The target is a tRNA-splicing endonuclease from Thermoproteaceae, and the binder is a 66-residue miniprotein. Every structure and every binding outcome below is computed from predicted complexes, not measured at the bench.

Target sequence: MIGYLRGLAVIVEDVEFARRLYKEGFYGRFLGYDKVKRDEVEKINAPLILGLYEALYLAEKGRLKVMGEDGREVAPEELAALGRERMRNFDEIYKIYKYFRDLGYVVKSGLKFGALFSVYEKGPGIDHAPMVVVFLEPDKGISATDITRGGRLSHSVRKTWTLATVLRQTGEVVLLGFGWARL

Starting binder: RDFMYVYVIIIDDEGRPSEGYMFELDEEEIEEFAKALSGADPGDLAKDLIKLFKKKSGYKDTRFPR

Predicted starting complex, target first:
């Protein structure tokens, strides 16, 4: 199953494969569409655009073969090297991405929340609210205001807020989050 | 009734959860928790959080997410 590397995106042109990826995990975004419900996917006849984290994950799982502009296969290691060259904290952020995906969550961009990722159990348009994951760069401190605001925001809007950072000495990732439960 | 919890999960260099901590907080405890973490060095953040959680009465060790 093939995707074509173009810049920092991978394009899946095979419509049936694109539909399968989207139905199975909300991978990518269909070209020319903003949001597609899972039950409307069979009506879509457009390529799927995968982000580099999505493409690397699928390639490492053997679900995607990536082809470069020169017609040669791009190995997962080469996708990762591209990410390290072009995107800040690529390895650290990919560890976070992979952690949630391996647990069966759907991971989408958090850009509209000023965050790294939006994480869903079932998917956008199905879950009431995502978990919002904010990346804290390793060289930054965490303030009392950041923690208090996270707690208030998660309570007010019923979203889980997670701060993610990396321990530089060990390469370990730390998730510090605020969650809510209702009885 | 709603309640809030705070969790810490450490993910090793292979992408696997190696440690996890969670405890339930009320609003006053959130402020105390935030004061204890204020100015924490991000390089040592995980170790400081784990020490703080282990001192906190009522914490639960759990993996996240579940």
């Amino acid at each position: 199953m093939i995707g074509y590397l173009r810049g920092l995106a991978v394009i899946v042109e095979d419509v049936e494969f694109a539909r399968r990826l989207y139905k199975e995990g909300f991978y990518g975004r269909f070209l020319g569409y903003d949001k597609v419900k899972r039950d409307e996917v069979e009506k879509i006849n457009a390529p799927l655009i995968l982000g580099l984290y999505e493409a690397l994950y699928l390639a490492e799982k053997g679900r995607l073969k990536v082809m470069g502009e020169d017609g040669r296969e791009v190995a997962p290691e080469e996708l990762a090297a591209l990410g390290r060259e072009r995107m800040r904290n690529f390895d650290e952020i990919y560890k976070i991405y992979k952690y949630f995906r391996d647990l069966g969550y759907v991971v989408k961009s958090g850009l509209k929340f000023g965050a790294l990722f939006s994480v869903y159990e079932k998917g956008p348009g199905i879950d009431h609210a995502p978990m919002v994951v904010v990346f804290l760069e390793p060289d930054k401190g965490i303030s009392a205001t950041d923690i208090t605001r996270g707690g208030r925001l998660s309570h007010s809007v019923r979203k889980t807020w997670t701060l993610a950072t990396v321990l530089r000495q060990t390469g370990e990732v730390v998730l510090l989050g605020f969650g809510w439960a209702r009885l | 009734r709603d309640f809030m919890y705070v969790y810490v999960i450490i993910i090793d260099d292979e992408g696997r959860p190696s440690e996890g901590y969670m405890f339930e907080l009320d609003e006053e405890e959130i402020e105390e928790f935030a004061k204890a973490l204020s100015g924490a060095d991000p390089g040592d953040l995980a170790k400081d959080l784990i020490k703080l959680f282990k001192k906190k009465s009522g914490y639960k060790d759990t993996r996240f997410p579940r």

### Round 1: phenylalanine 3 to valine

Give me a call on phenylalanine 3 to valine in the binder's first strand: keep, cut, or indifferent?

Result: Indifferent; predicted binding is about the same, and the starting design stays the current lead.

Binder Phe3 lies against target Ala181 and Leu183, and its backbone pairs with the backbone of Ala181. Val3 keeps all of this in the model. The likely reason for the tie is that a smaller hydrophobic side chain still suits this greasy spot.

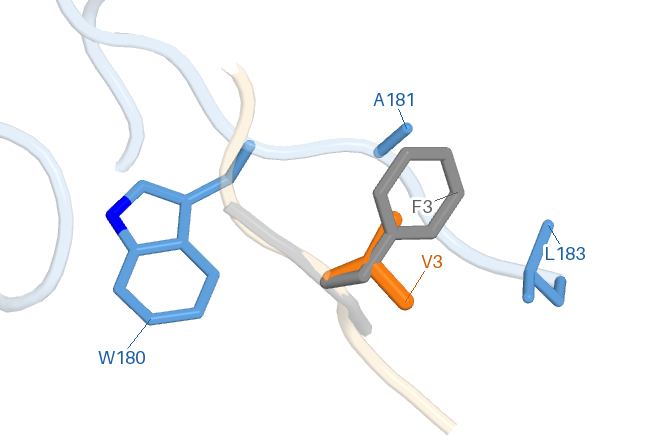
Binder phenylalanine 3 to valine, with the old side chain in gray, the new one in orange, and target Trp180, Ala181 and Leu183 in blue. The close-ups each come from a single predicted structure, whose polar contacts are dashed; the text counts only contacts that most of the models share.

### Round 2: isoleucine 11 to tyrosine

Choose one label for isoleucine 11 to tyrosine, near the far end of the same binder strand: beneficial, detrimental, or neutral.

Result: Detrimental; the model expects weaker binding, so the current lead is unchanged.

Ile11 nestles among target Tyr99, Val173 and Leu175, while its backbone pairs with Val173. With Tyr11, the prediction no longer places the residue with confidence, so there are no new contacts to read. One plausible reason is size: tyrosine is bulkier than isoleucine and brings a polar hydroxyl to a mostly hydrophobic site.

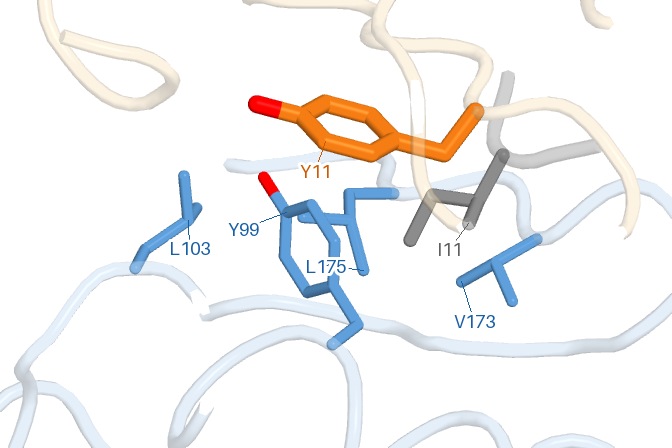
Binder isoleucine 11 to tyrosine, shown with target Tyr99, Leu103, Val173 and Leu175.

### Round 3: four substitutions, at 3, 4, 11 and 65

True or false: with phenylalanine 3 to arginine, methionine 4 to isoleucine, isoleucine 11 to tryptophan and proline 65 to tyrosine, the binder no longer binds the target as well as the current lead?

Result: True; it is predicted to bind less well, and the lead stands.

In the lead, Phe3 and Ile11 make the contacts already described, Met4 rests on target Phe178 and Trp180, and Pro65 touches Tyr99 and Phe100. None of the four replacements is placed confidently. Arginine puts charge where Phe3 was greasy, and tryptophan is much larger than isoleucine; either could hurt, but the round can't say which substitution does the damage.

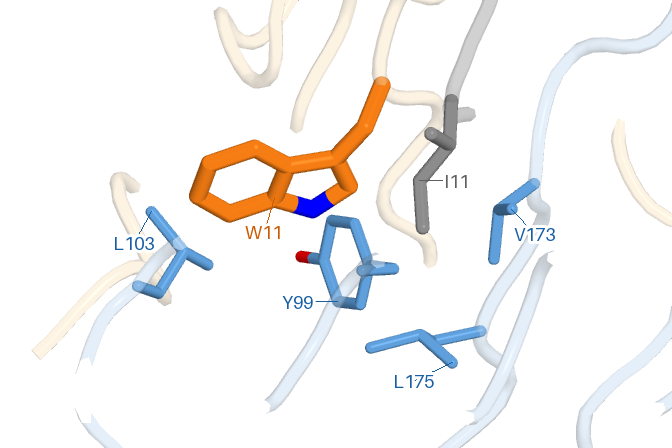
Binder isoleucine 11 to tryptophan, one of the four substitutions, beside target Tyr99, Leu103, Val173 and Leu175.

### Round 4: serine 18 to arginine

Classify the effect of serine 18 to arginine, in the binder's second strand, on interface affinity: enhancing, neutral, or detrimental?

Result: Enhancing; predicted affinity rises, and this design becomes the current lead.

Ser18 is small and has only slight contact with target Glu172. Arg18 reaches that glutamate and forms a salt bridge with it. The gain probably comes from this pairing of opposite charges, where serine had no charge to offer.

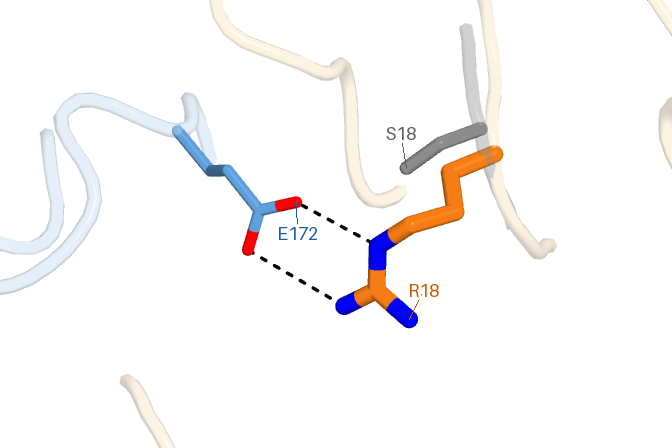
Binder serine 18 to arginine, facing target Glu172.

### Round 5: glycine 43 to glutamate

Give me a call on glycine 43 to glutamate, in the loop before the binder's second helix: keep, cut, or indifferent?

Result: Indifferent; computed binding is about level, and the lead with Arg18 carries on.

Gly43 has no side chain and only grazes target Leu167. Glu43 lies along Leu167 and Arg168, forms a salt bridge with Arg168, and hydrogen-bonds to that residue's backbone. Binder Asp41 also gains a salt bridge with Arg168, while binder Leu45 loses its contact with Ile142. These contacts look favorable, yet the prediction shows no net benefit, and they don't explain why.

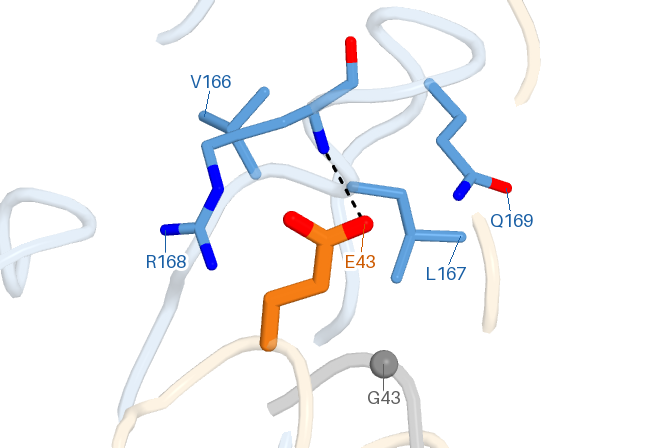
Binder glycine 43 to glutamate, near target Val166, Leu167, Arg168 and Gln169.

### Round 6: arginine 18 to histidine

Choose one label for arginine 18 to histidine: beneficial, detrimental, or neutral.

Result: Detrimental; binding is predicted to weaken, so Arg18 stays in the lead.

Arg18 holds target Glu172 through a salt bridge. His18 loses that bridge and keeps only marginal contact. Histidine is shorter and often uncharged near neutral pH, which likely makes it a poorer partner for glutamate. Binder Leu45 also drops its contact with target Ile142.

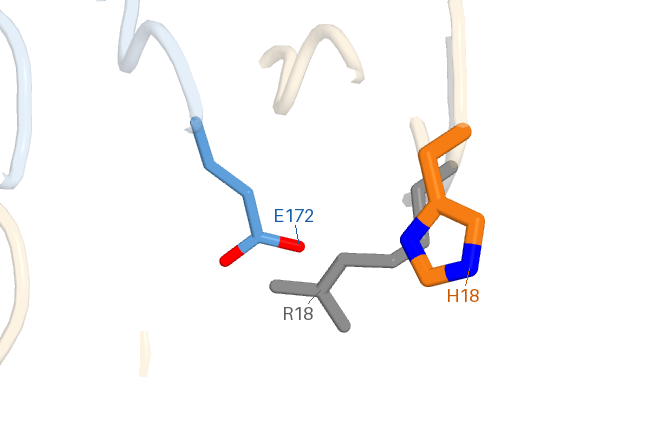
Binder arginine 18 to histidine, opposite target Glu172.

### Round 7: proline 42 to aspartate

True or false: with proline 42 to aspartate, in the loop between the binder's helices, the binder no longer binds the target as well as the current lead?

Result: True; the model has it binding less well, and the lead is kept.

Pro42 sits against target Gly141 and Ile142. Asp42 leaves them and makes only faint contact with Gln169. Elsewhere, binder Tyr7 loses its hydrogen bond to target Thr162, though binder Ser38 gains one to the backbone of Ile142. A charged side chain is probably a poor substitute for proline's nonpolar surface here.

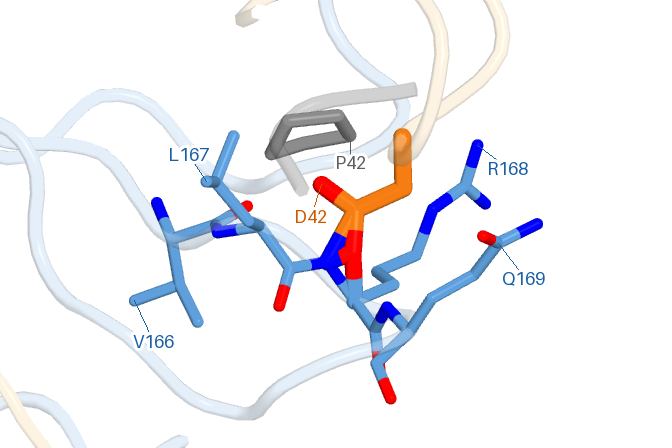
Binder proline 42 to aspartate, with the old binder laid onto the new pose, near target Val166, Leu167, Arg168 and Gln169.

### Round 8: phenylalanine 3 to glutamate

Classify the effect of phenylalanine 3 to glutamate on interface affinity: enhancing, neutral, or detrimental?

Result: Detrimental; predicted affinity falls, and Phe3 remains in the lead.

Phe3 covers target Ala181 and Leu183, as it did at the start. Glu3 has no confident placement in the model. Valine was tolerated here, so lost bulk alone is an unlikely culprit; putting a negative charge beside hydrophobic residues is the likelier one.

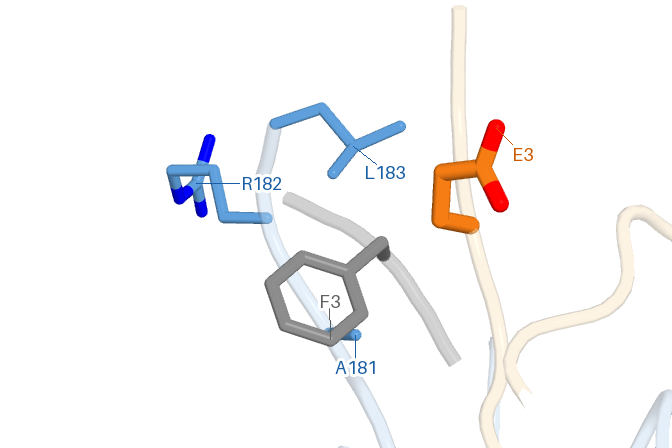
Binder phenylalanine 3 to glutamate, with target Ala181, Arg182 and Leu183.

### Round 9: valine 8 to leucine and aspartate 13 to asparagine

Give me a call on valine 8 to leucine, in the first strand, together with aspartate 13 to asparagine, in the loop after it: keep, cut, or indifferent?

Result: Keep; predicted binding improves, and the pair enters the current lead.

Val8 has only light contact with target Val174, Leu175 and Leu176, while Leu8 settles against Val174. Asp13 skims several target residues; Asn13 hydrogen-bonds to Lys95 and to the backbone of Thr170. Longer hydrophobic reach and a neutral hydrogen-bonding group may both help, but the two arrive together and can't be ranked.

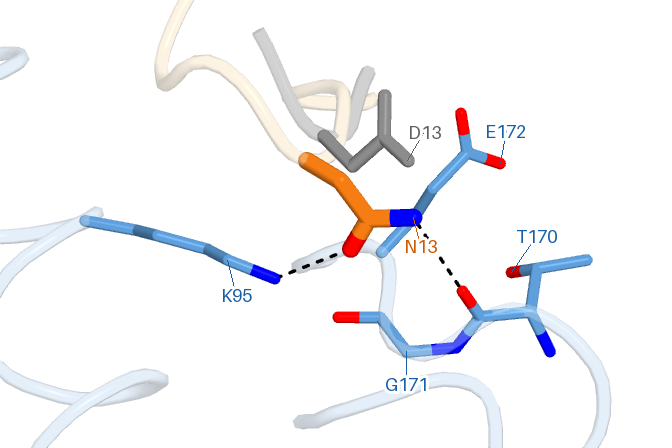
Binder aspartate 13 to asparagine, one of the pair, near target Lys95, Thr170, Gly171 and Glu172.

### Round 10: four substitutions, at 2, 3, 42 and 43

Choose one label for aspartate 2 to glutamate, phenylalanine 3 to valine, proline 42 to alanine and glycine 43 to glutamate, taken together: beneficial, detrimental, or neutral.

Result: Beneficial; the model expects tighter binding, and all four are carried forward.

Asp2 bridges target Arg158 and Arg182; Glu2 keeps only the Arg158 bridge. Val3 again preserves Phe3's contacts. Pro42 touches target Lys140, whereas Ala42 meets Pro138 and Thr165. Glu43 reaches Leu167 and Arg168 and hydrogen-bonds to the backbone of Arg168 and Gln169. Valine 3 and glutamate 43 were each neutral alone in earlier leads, so the gain may lie in the combination, but no single substitution can claim it.

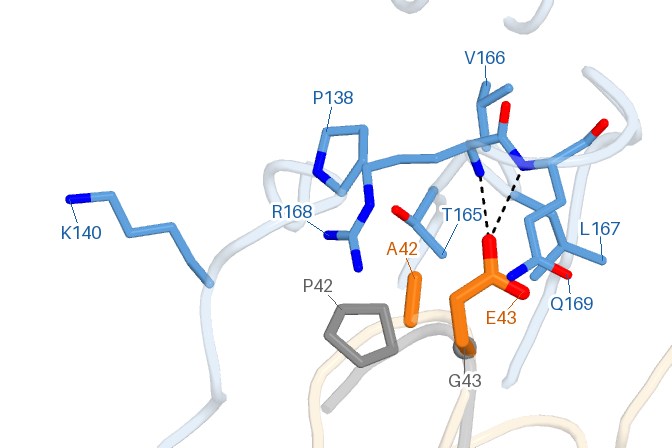
Binder proline 42 to alanine and glycine 43 to glutamate, among target Pro138, Lys140, Thr165, Val166, Leu167, Arg168 and Gln169.

### Round 11: four substitutions, at 11, 33, 38 and 42

True or false: with isoleucine 11 to leucine, phenylalanine 33 to isoleucine, serine 38 to arginine and alanine 42 to methionine, the binder no longer binds the target as well as the current lead?

Result: True; it is predicted to bind far less well, and the lead holds.

Leu11 keeps every contact of Ile11, and Met42 still finds target Ile142 and Thr165. The first helix fares differently: Phe33 gives up target Phe178, Ser38 gives up Ala144, and neither replacement holds a steady contact. Those losses fit the large drop, though the round doesn't isolate them.

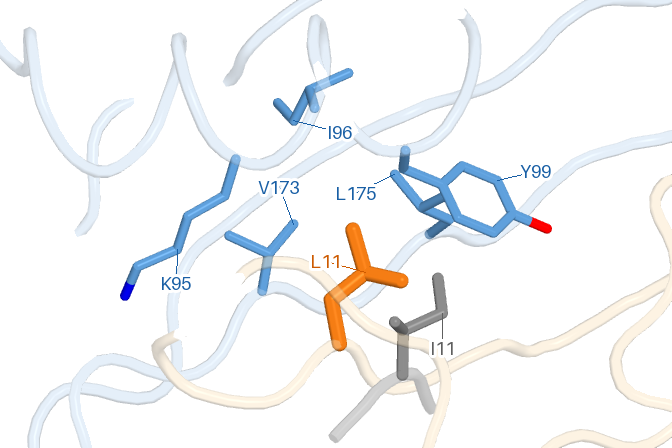
Binder isoleucine 11 to leucine, one of the four substitutions, near target Lys95, Ile96, Tyr99, Val173 and Leu175.

### Round 12: alanine 40 to leucine

Classify the effect of alanine 40 to leucine, in the loop after the binder's first helix, on interface affinity: enhancing, neutral, or detrimental?

Result: Enhancing; predicted affinity improves, and Leu40 joins the current lead.

Ala40 pairs with target Ile142 through the backbone, and Leu40 does the same. The new side chain adds no target contact of its own. Small changes appear elsewhere, including binder Glu2 now touching target Arg182, but the contacts don't clearly explain the gain.

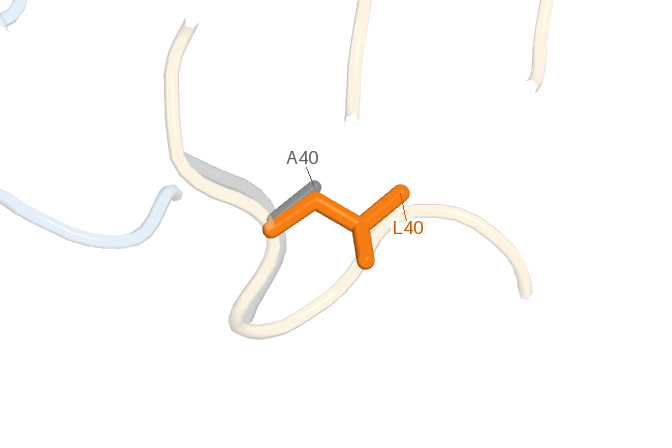
Binder alanine 40 to leucine, with no target residue close enough to the side chain to be drawn.

### Round 13: leucine 8 to valine and isoleucine 9 to valine

Give me a call on leucine 8 to valine with isoleucine 9 to valine, side by side in the first strand: keep, cut, or indifferent?

Result: Cut; predicted binding worsens by a wide margin, and the lead is retained.

Leu8 brushes target Val174, Leu175 and Leu176, and Val8 loses the last of these. Position 9 keeps its backbone pairing with Leu175 either way. Neighboring binder Tyr7 loses contacts with target Thr162, Leu176 and Phe178. Shortening two adjacent side chains may loosen the fit of this strand, but the shares of blame are unknown.

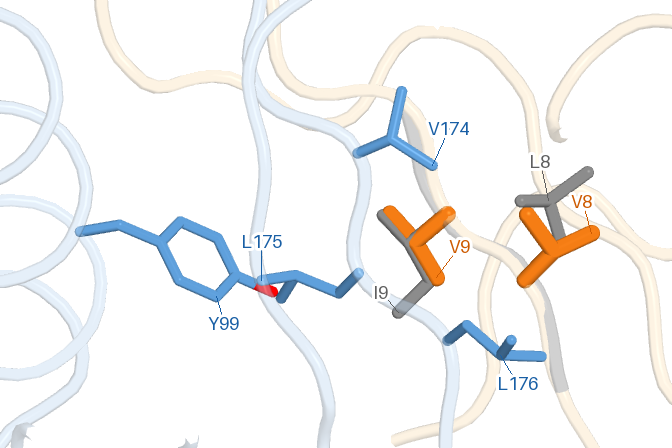
Binder leucine 8 and isoleucine 9, both to valine, with target Tyr99, Val174, Leu175 and Leu176.

### Round 14: four substitutions, at 9, 31, 43 and 64

Choose one label for isoleucine 9 to threonine, glutamate 31 to lysine, glutamate 43 to tryptophan and phenylalanine 64 to alanine, taken together: beneficial, detrimental, or neutral.

Result: Detrimental; the model expects much weaker binding, and none of the four is kept.

Thr9 retains the backbone pairing with target Leu175. Glu31 bridges target Arg152, a bond that Lys31, with its like charge, cannot make. Trp43 trades Glu43's salt bridge with Arg168 for contacts with Leu167, Gln169 and Thr170. Phe64 fills a site lined by Phe100, Tyr105, Met131 and Thr160, which Ala64 leaves empty. Lost charge pairing and lost bulk both fit the large drop, in unknown proportion.

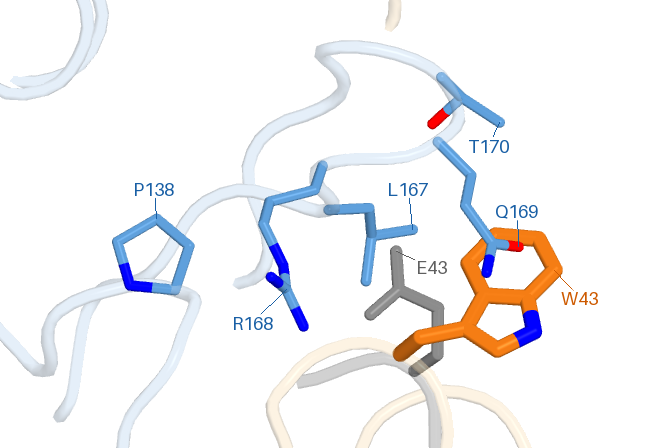
Binder glutamate 43 to tryptophan, one of the four substitutions, near target Pro138, Leu167, Arg168, Gln169 and Thr170.

### Round 15: four substitutions, at 1, 9, 35 and 43

True or false: with arginine 1 to isoleucine, isoleucine 9 to valine, lysine 35 to arginine and glutamate 43 to aspartate, the binder no longer binds the target as well as the current lead?

Result: True; it is predicted to bind far less well, and the lead is untouched.

The direct contacts barely change. Ile1 keeps the backbone pairing with target Leu183, Val9 keeps its pairing with Leu175, and Arg35 stays at the margin near Ala144, as Lys35 does. Asp43 holds the salt bridge with Arg168 but loses the hydrogen bond to the backbone of Gln169. Binder Tyr7 again loses several contacts, yet nothing here fully accounts for so large a fall.

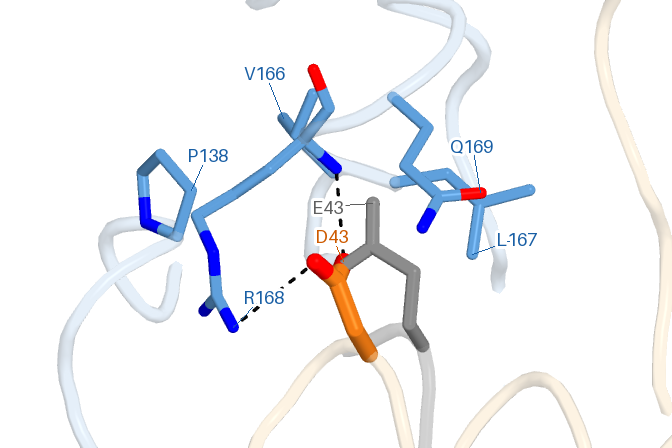
Binder glutamate 43 to aspartate, one of the four substitutions, near target Pro138, Val166, Leu167, Arg168 and Gln169.

### Round 16: valine 6 to alanine

Classify the effect of valine 6 to alanine, in the middle of the first strand, on interface affinity: enhancing, neutral, or detrimental?

Result: Enhancing; predicted affinity rises, and Ala6 becomes part of the current lead.

Val6 leans on target Phe178, while the smaller Ala6 only skims Gly177 and Phe178. Around it, binder Leu37 and Phe53 gain contact with target Leu176, and Phe64 gains Leu175. Some contacts vanish too, including a hydrogen bond from binder Glu27 to target His155. A smaller side chain may let the surroundings settle closer, but that is a tentative reading.

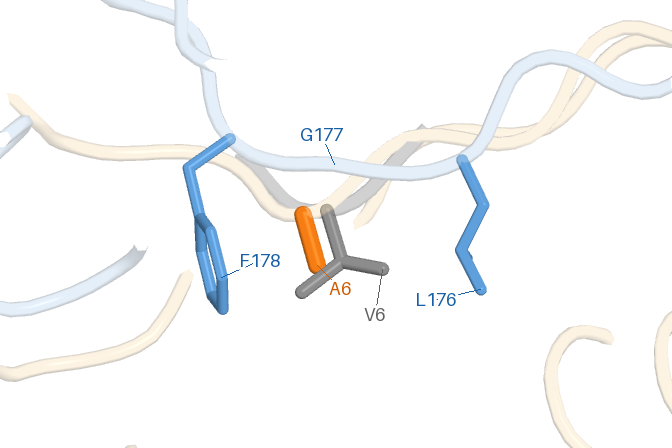
Binder valine 6 to alanine, beside target Leu176, Gly177 and Phe178.

### Round 17: four substitutions, at 8, 37, 42 and 64

Give me a call on leucine 8 to tyrosine, leucine 37 to isoleucine, alanine 42 to serine and phenylalanine 64 to tyrosine: keep, cut, or indifferent?

Result: Cut; predicted binding worsens greatly, and the lead from round 16 stands.

Tyr8 gains target Leu176, but Ile37 loses it. Ser42 swaps Ala42's contact with Asp139 for hydrogen bonding with Pro138. Tyr64 has no steady contact, giving up the whole aromatic and hydrophobic site that Phe64 occupies. That loss is the most visible change, though the other three substitutions may contribute.

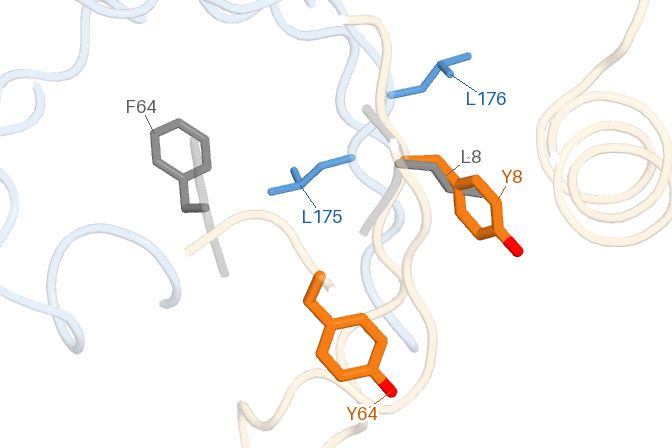
Binder leucine 8 and phenylalanine 64, both to tyrosine, with the old binder laid onto the new pose and target Leu175 and Leu176 drawn.

### The best design

The round 16 design finishes as the overall best, and its predicted binding is far better than the starting binder's.

Final binder: REVMYAYLIIIDNEGRPREGYMFELDEEEIEEFAKALSGLDAEDLAKDLIKLFKKKSGYKDTRFPR

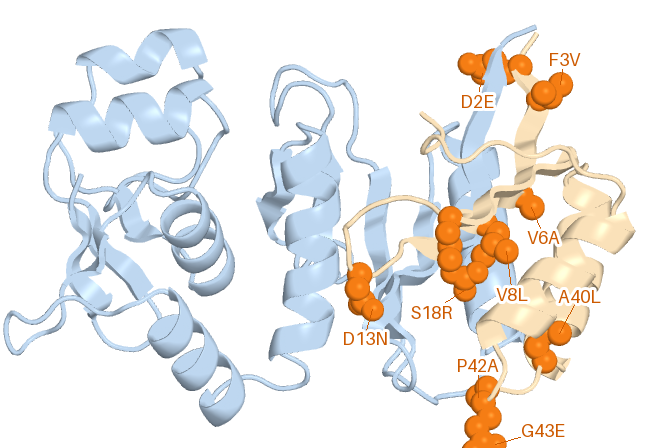
The whole final complex, with the target in pale blue, the binder in pale orange, and side chains that differ from the start as orange spheres.

### What this target wants from a binder

The predictions favor a first strand that pairs along the target's backbone and carries mostly hydrophobic side chains. Position 3 accepts phenylalanine or valine, while glutamate is unfavorable alone and arginine appears only in a losing group. Isoleucine suits position 11; tyrosine there is unfavorable. Leucine at 8 and isoleucine at 9 look worth keeping, though their replacements were never tested alone. Alanine is favored at 6.

Charge helps where it has a partner. Arginine at 18 suits target Glu172 better than serine or histidine. Glutamate at 31 matches target Arg152, and glutamate at 43 matches Arg168, although the latter is neutral by itself. Asparagine at 13 is promising, but it arrived with another substitution.

Phenylalanine at 33 and 64 fills hydrophobic sites, and every replacement tried there loses contact within a losing group. At 42, avoid aspartate; alanine sits in the best design. Leucine at 40 is favored for reasons the contacts don't reveal. Above all, avoid unpaired charge on the greasy strand and oversized side chains at position 11.